# An antibody at a phenylalanine-centred site

A phenylalanine stands out on this surface of the DUF6508 domain-containing protein from *Pseudomonas akapageensis*, and several residues of the starting antibody Fv gather around its ring. All structures and outcomes here are computed predictions, not assay measurements.

Target: MEKLPPLSDQALGYVLQFAPSAALLKQLGEDSPQWEEAMMVFQRVLYATRFMAPFDWMKAFSGSKRAEMEDASLLDTADIEQVRRLLIAHVRADRFCPGHLSSIIRDGYLDRALDRLRVLSVAP

Starting design: VH: QVQLQQSGAELARPGASVKLSCKATGYSFTNYSMQWVKQRPGQGMEWIGAISEFLGRTRYTQKFKGKATLTADKSSSTAFMQLRSLASEDSAVYYCARGDPGYDDSNLQYWGQGTTLTVSS VL: QAVVTQESALTTSPGETVTLTCRSSTGAIGEQHSVNWVQEKPDHLFTGLIGGTTNRVPGVPARFSGSLIGDKAALTITGAQTEDEAIYFCALIVSGVSVFGGGTKLTVL

Backbone model:
């Protein structure tokens, strides 16, 4: 499995700061201009910080591994690189099918992924 | 080696339908999306839509919803575009193109040779 | 809807560096737009050059590079060659669809 380019603590910090929550979606509503703006800002941050990186995510999640892409329970034991790979896959899926990212936010998937990243980024 | 071989030129009457094909070789068909593009003289390039067997989804630009239908046959590694209710403005060259929108958001890396559609009354 | 604008024509000479630009009516072009650059040669021969704003398609000569400059996307040809005479299109990914620019006709004299 190809390693992702390194991600700085500063870049991860920006991603965590601008990531919208399920609670925010519920408060604003998916159709609101404020939600649209929050999503545009989040996506800009993901690309500008290089959180988004090239890797063959369709190969990585093909065949029997396709279900792992959507299994939130796998986030609880994932390392930083695996959480990042899963998030990249979902962000890219949304680029093809707009609304996908909002859907996984509504389901709490992004919140759970970000909680895992926060745990993993705390220095001993 | 990625190759996209499109079907031959089509001549159709107004109101008819046509189904264009794009046969892919040199890669795993189900792991990539297929894009469709329309080119008319003086009108530039228009993206019609895409189909992804991996995601099980299709996407259309609003202008082409109801006009174009994208399908694929995994067993023959062939993508199809059906155009309905043909009119003179549908006369154009139509391309299929493949990219890797998953890997690095490239979606226009490899192109077919184009299929010319002429709609005449 | 987004309108993507390119220079209609540019002229350069063999060995010169030339930069083609791509601008969006919706504002600054960023990495999230994932710019693709495509070359059209005579008889409708299309070749992808750049995807993901900066990533050269395998087999494309190293003289082609993609970048962001200010609010625009750019395709730079460092040391243009006569065979680079072609029409060049940029395309942006906006809300899950691709939007093409009008194309730049590059002449190499």
């Amino acid at each position: 499995m190809e390693k992702l380019p390194p991600l700085s603590d500063q870049a991860l910090g920006y991603v965590l700061q601008f990531a919208p929550s399920a609670a925010l979606l519920k408060q604003l509503g998916e159709d609101s201009p404020q939600w649209e703006e929050a999503m545009m800002v989040f996506q800009r941050v993901l690309y500008a910080t290089r959180f988004m990186a090239p890797f063959d995510w369709m190969k990585a999640f093909s065949g029997s591994k396709r279900a792992e892409m959507e299994d939130a329970s796998l986030l609880d034991t994932a390392d930083i690189e695996q959480v990042r790979r899963l998030l990249i896959a979902h962000v890219r899926a949304d680029r093809f099918c707009p609304g996908h990212l909002s859907s996984i936010i509504r389901d709490g998937y992004l919140d759970r992924a970000l909680d895992r990243l926060r745990v993993l980024s705390v220095a001993p | 080696q990625v190759q996209l071989q499109q079907s031959g030129a089509e001549l159709a009457r107004p109101g008819a339908s046509v189904k264009l094909s794009c046969k892919a070789t040199g890669y795993s068909f189900t792991n990539y999306s297929m894009q469709w593009v329309k080119q008319r003289p003086g009108q530039g390039m228009e993206w019609i839509g895409a189909i992804s067997e991996f995601l099980g989804r299709t996407r259309y630009t609003q202008k082409f919803k109801g006009k174009a239908t994208l399908t694929a046959d995994k067993s023959s590694s062939t993508a199809f575009m059906q155009l309905r209710s043909l009119a003179s403005e549908d006369s154009a060259v139509y391309y299929c193109a493949r990219g890797d929108p998953g890997y690095d958001d490239s979606n226009l890396q490899y192109w077919g040779q184009g299929t010319t559609l002429t709609v005449s009354s | 809807q987004a309108v993507v604008t390119q220079e209609s024509a540019l002229t350069t000479s063999p060995g010169e560096t030339v930069t083609l630009t791509c601008r969006s009516s919706t504002g600054a072009i960023g990495e999230q737009h994932s710019v693709n650059w495509v070359q059209e040669k005579p008889d409708h021969l299309f070749t992808g050059l750049i995807g993901g704003t900066t990533n050269r398609v395998p087999g494309v000569p190293a003289r082609f590079s993609g970048s962001l400059i200010g609010d625009k996307a750019a395709l730079t040809i460092t040391g243009a060659q006569t065979e680079d005479e072609a029409i060049y299109f940029c395309a942006l990914i906006v809300s899950g669809v691709s939007v093409f620019g009008g194309g730049t006709k590059l002449t190499v004299l």

Binder residues are marked HC (heavy chain) or LC (light chain) and numbered sequentially along each chain; unmarked residues belong to the target. Each variant is compared with the working design, the best so far.

## The heavy-chain loops

What does HC L55P do to a CDR-H2 leucine that rests on the central ring, Phe96? Predicted binding is far weaker, and no reliable pose emerges. Proline is shorter and restricts the backbone, so it may both remove a hydrophobic contact and distort the loop.

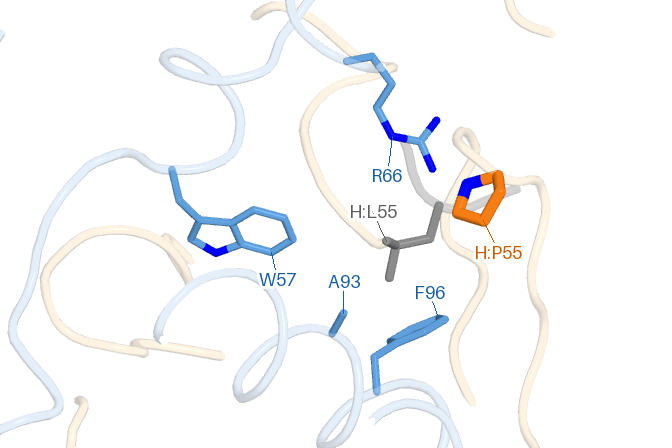
HC L55P laid onto the earlier pose near Trp57, Arg66, Ala93 and Phe96, with the old side chain gray, the new one orange and target residues blue. Here and below, any dashes link polar atoms that lie close in one sampled model; only those that persist from model to model count as bonds in the text.

How does HC Y103V fare, given that this CDR-H3 tyrosine lies against Pro54, Phe55 and Asp56 and makes backbone hydrogen bonds to Phe55 and Arg92? It is predicted to bind better and becomes the working design. Valine makes no lasting contact, and nearby links to Arg92 and Arg95 disappear, while HC Gln35 gains a hydrogen bond to the Phe96 backbone. Perhaps the smaller residue lets the antibody settle differently.

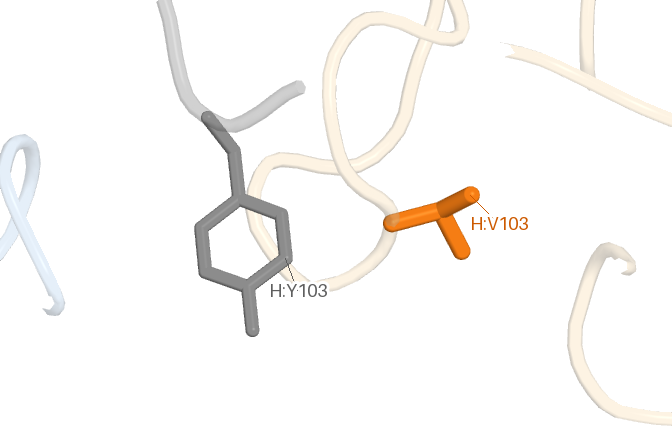
HC Y103V, with the old binder laid onto the new pose and no target residue near enough to draw.

## The light-chain edge and CDR-H2

What follows when LC S95N replaces a CDR-L3 serine that touches and hydrogen-bonds to Glu36? The replacement is predicted to weaken binding. Asparagine keeps the contact but not the bond, possibly because its longer side chain positions the donor less well.

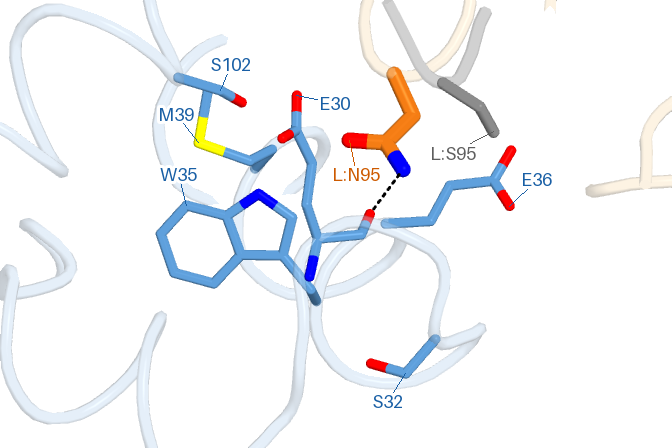
LC S95N among Glu30, Ser32, Trp35, Glu36, Met39 and Ser102.

What is the effect of LC S34G, at a CDR-L1 serine sitting against Arg95? It is predicted to be harmful. Glycine hardly reaches the arginine, and lost packing or a looser loop may outweigh the new contacts CDR-H3 makes.

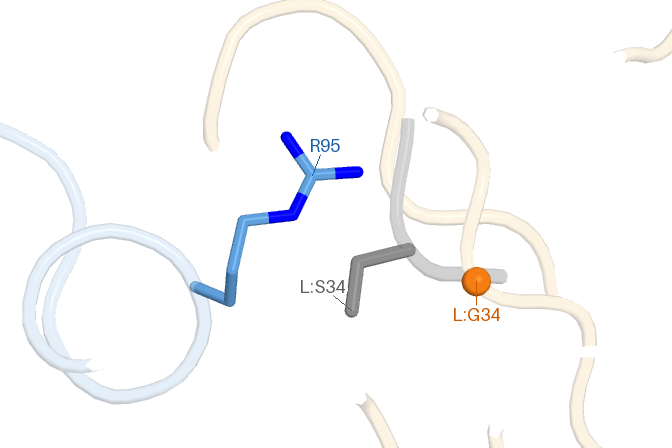
LC S34G beside Arg95.

What happens with HC L55Y, R59T and D104S together? In the working design, HC Leu55 touches Ala93 and His100, and HC Asp104 pairs with Arg92. HC Arg59 forms a salt bridge with Glu30, lies along Pro98 and Gly99, and hydrogen-bonds to the Pro98 backbone.

The variant is predicted to bind much worse. Tyrosine adds a contact with Cys97, but threonine retains only packing on Pro98 and serine has no stable partner. The pose moves, and HC Ser33 and HC Gln35 lose their contacts with Phe96. Removing both salt bridges could contribute, though no single replacement can be blamed.

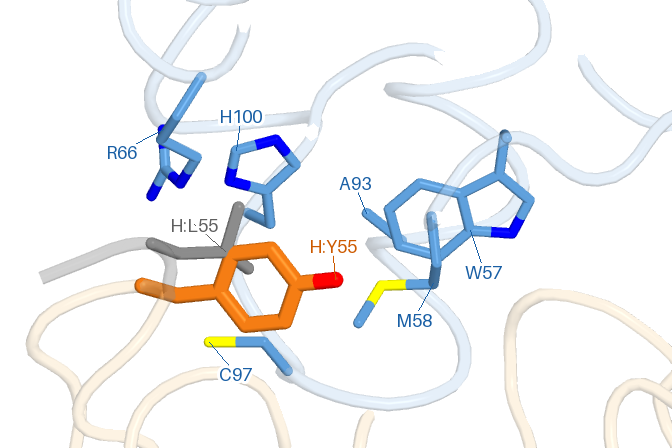
HC L55Y with Trp57, Met58, Arg66, Ala93, Cys97 and His100.

How does LC E31N affect a glutamate that leans on Tyr47 and pairs with Arg50? Predicted binding is weaker. Asparagine still touches Tyr47, but a neutral amide cannot form the salt bridge, which is the likely cost.

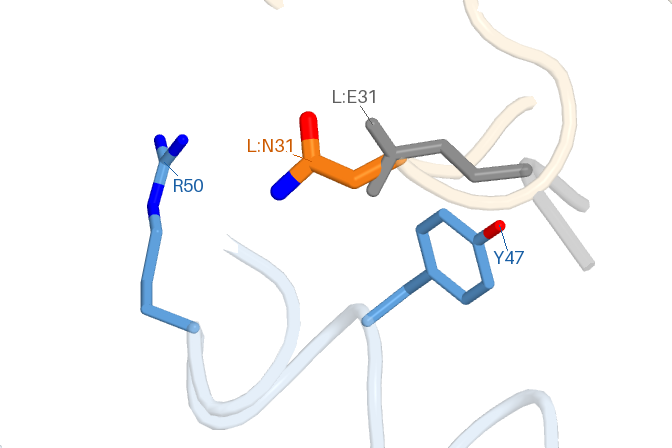
LC E31N next to Tyr47 and Arg50.

What about LC Q32Y, where glutamine lies across Gln43, Arg44 and Tyr47 and its backbone hydrogen-bonds to Arg95? The replacement is predicted to be harmless, without improving on the working design. Tyrosine covers the same residues and trades the Arg95 bond for one to Arg44, apparently an even exchange.

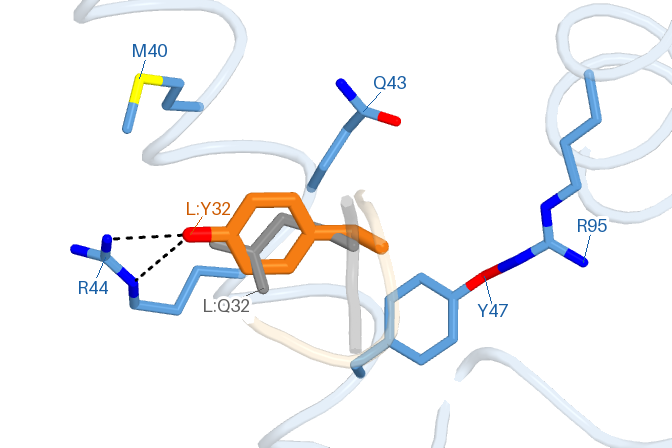
LC Q32Y with Met40, Gln43, Arg44, Tyr47 and Arg95.

And LC Q32D, at that same glutamine? This variant is predicted to bind worse, although aspartate keeps those contacts and adds a salt bridge with Arg44. The contacts do not explain the result; a short, charged side chain may pay more for shedding water than it recovers by pairing.

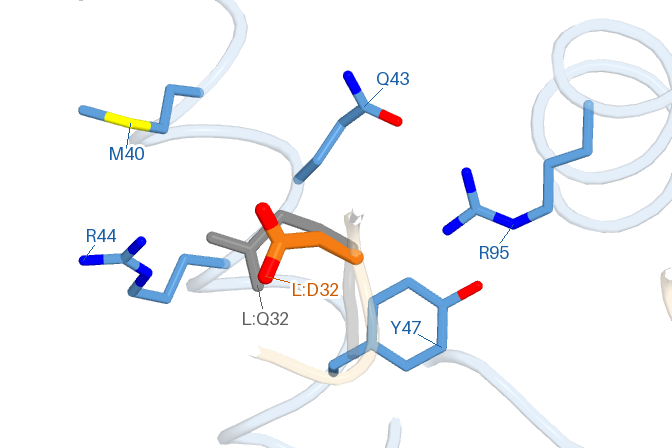
LC Q32D with Met40, Gln43, Arg44, Tyr47 and Arg95.

## The rim of the site

What comes of combining HC G56R, HC V103N and LC V57I, when the glycine only grazes Arg66 and neither valine has a lasting target contact? Together they are predicted to strengthen binding, and all three enter the working design. The arginine reaches Glu70 to form a salt bridge, while asparagine and isoleucine make no consistent contact. That charge pair is a plausible contributor, but its effect is not isolated.

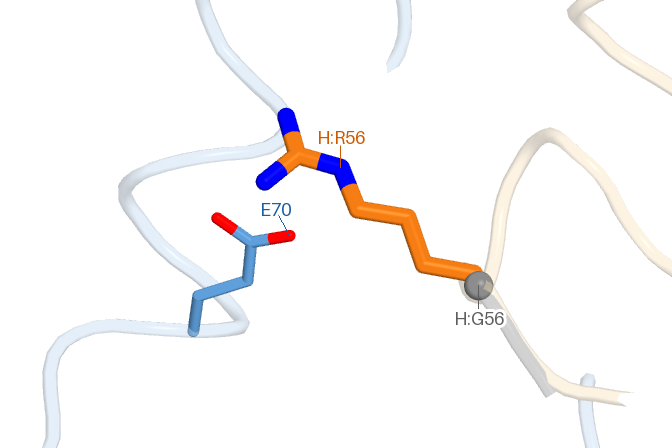
HC G56R near Glu70.

How does LC S95N behave in this background, where the serine touches Glu36 without a hydrogen bond? Predicted binding is again weaker. Asparagine also touches Glu36, so a lost bond there cannot be the whole explanation. Elsewhere, HC Asn31 leaves Met58 and HC Arg57 leaves Cys97, suggesting that the fit adjusts.

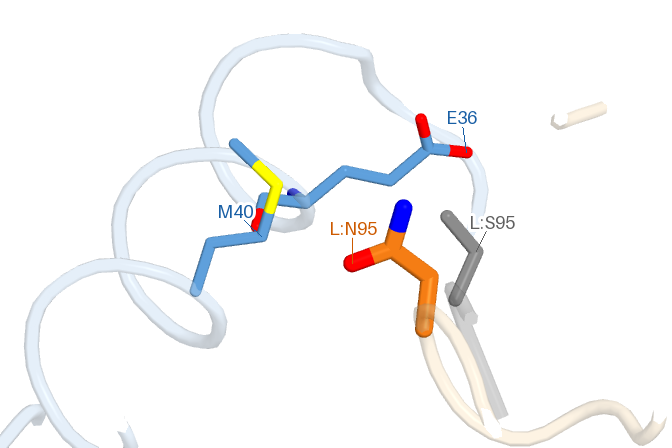
LC S95N beside Glu36 and Met40.

## Around the aromatic core

What does HC P101M do to a CDR-H3 proline nestled against Trp57, Met58 and Phe96? It is predicted to be very harmful. Methionine keeps Phe96 and makes a backbone hydrogen bond to Arg95, but loses Trp57 and Met58 as the antibody shifts. Proline's compact, rigid ring probably both fits this hydrophobic patch and shapes the loop.

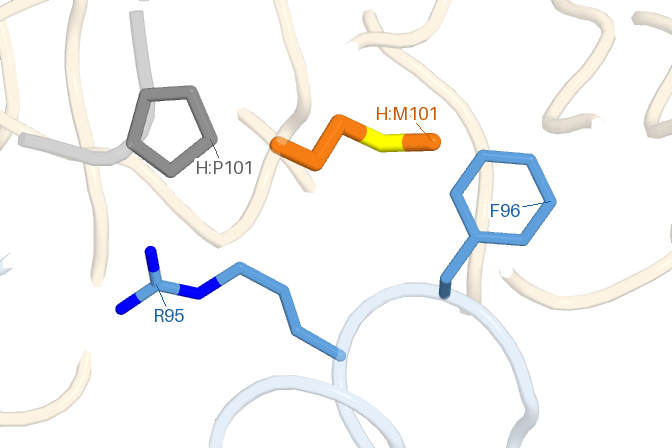
HC P101M near Arg95 and Phe96, with the old binder laid onto the new pose.

How is binding affected by HC L55G, which removes the side chain touching Ala93 and His100? The variant is predicted to bind far worse. Glycine makes no sustained contact, the pose changes, and HC Ser33 comes off Phe96. Alongside the proline and tyrosine variants, this suggests that leucine's size and shape help seat CDR-H2.

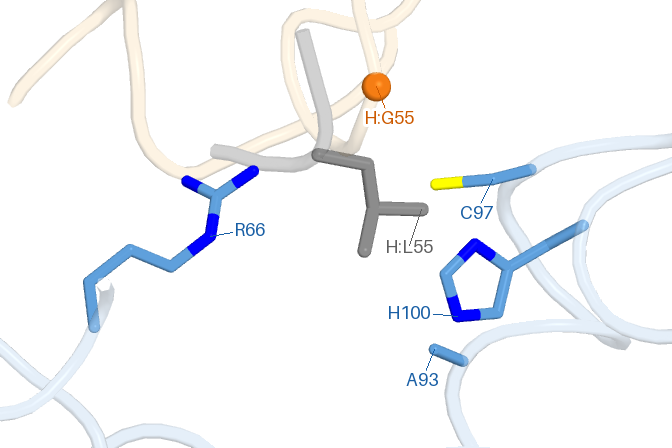
HC L55G with Arg66, Ala93, Cys97 and His100.

What results from HC G99K, at a CDR-H3 glycine that only brushes Phe96? It is predicted to be helpful and joins the working design. Lysine lies against the ring and hydrogen-bonds to the Arg95 backbone, while HC Gln35 and HC Leu55 regain contact with Phe96. Its hydrocarbon stem likely fills spare room, with its amino group suited to a backbone carbonyl.

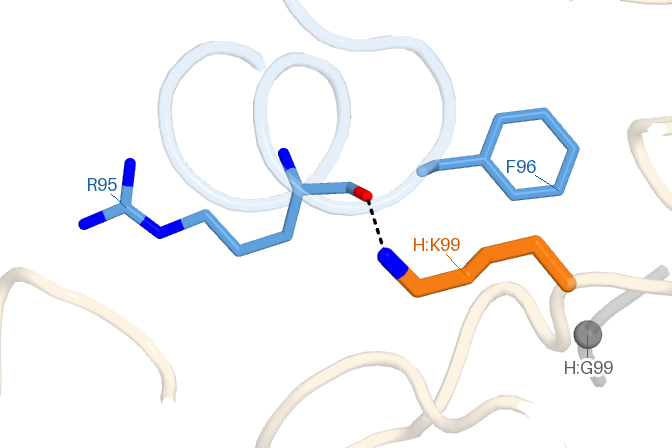
HC G99K beside Arg95 and Phe96.

## The tip of CDR-L3

What does LC S95N do now that the serine hydrogen-bonds to Glu36 through both backbone and side chain? Predicted binding is about the same, and the serine stays. Asparagine touches Glu36 and bonds to its backbone, which may compensate. Its effect thus seems to depend on the surrounding pose.

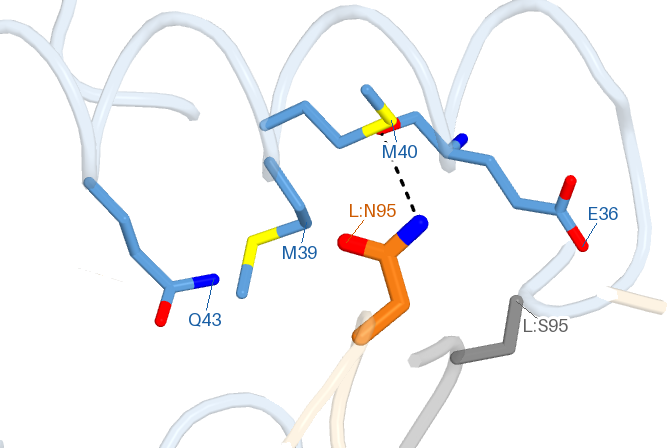
LC S95N with Glu36, Met39, Met40 and Gln43.

How does LC G96S affect a glycine that shares a backbone-to-backbone hydrogen bond with the target's Gly99? It is predicted to leave binding essentially unchanged and is not adopted. Serine preserves the bond, which needs no side chain.

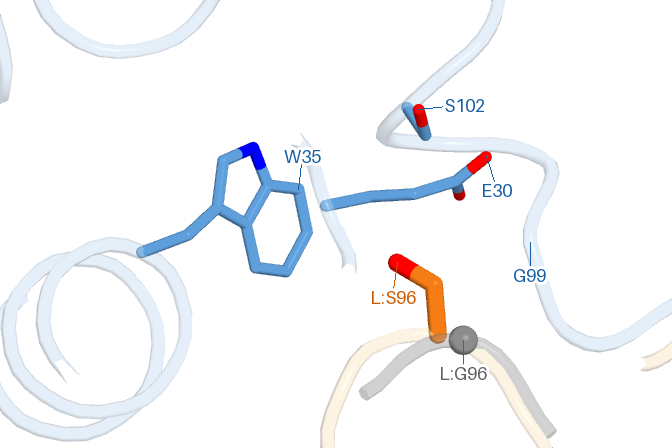
LC G96S among Glu30, Trp35, Gly99 and Ser102.

## What the target favors

The best design carries HC G56R, HC G99K, HC Y103N (by way of valine) and LC V57I. It is predicted to bind far better than the start, with a confidently modelled interface.

Final design: VH: QVQLQQSGAELARPGASVKLSCKATGYSFTNYSMQWVKQRPGQGMEWIGAISEFLRRTRYTQKFKGKATLTADKSSSTAFMQLRSLASEDSAVYYCARKDPGNDDSNLQYWGQGTTLTVSS VL: QAVVTQESALTTSPGETVTLTCRSSTGAIGEQHSVNWVQEKPDHLFTGLIGGTTNRIPGVPARFSGSLIGDKAALTITGAQTEDEAIYFCALIVSGVSVFGGGTKLTVL

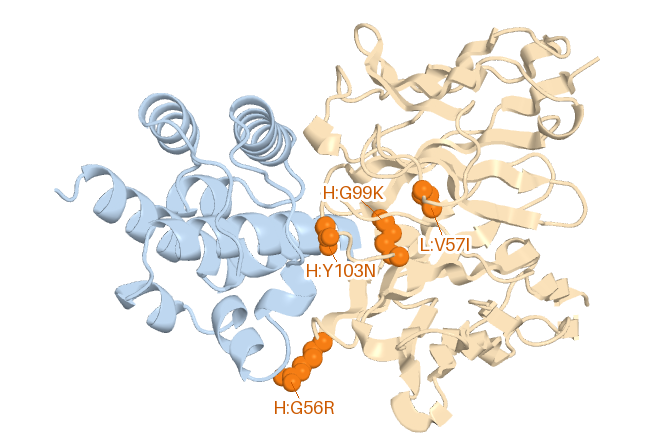
The final complex, with the target pale blue, the binder pale orange and side chains that differ from the start as orange spheres.

The predictions favor enclosing Phe96 with leucine at HC 55, lysine at HC 99 and proline at HC 101, while HC Ser33 and HC Gln35 bond to its backbone. HC Phe54 and HC Pro101 cover the hydrophobic Trp57 and Met58.

Around this core, they favor acids at LC 31 and probably HC 104, facing Arg50 and Arg92, and serine at LC 34 and LC 95. LC 32 accepts glutamine or tyrosine, and LC 96 glycine or serine. A residue smaller than tyrosine seems to suit HC 103, where asparagine ends up against Phe55 and Asp56. Arginine at HC 56 is less certain, since its Glu70 salt bridge is absent from the final model.

Above all, the predictions argue against proline or glycine at HC 55 and methionine at HC 101. They also disfavor aspartate at LC 32, where an added salt bridge comes with weaker predicted binding.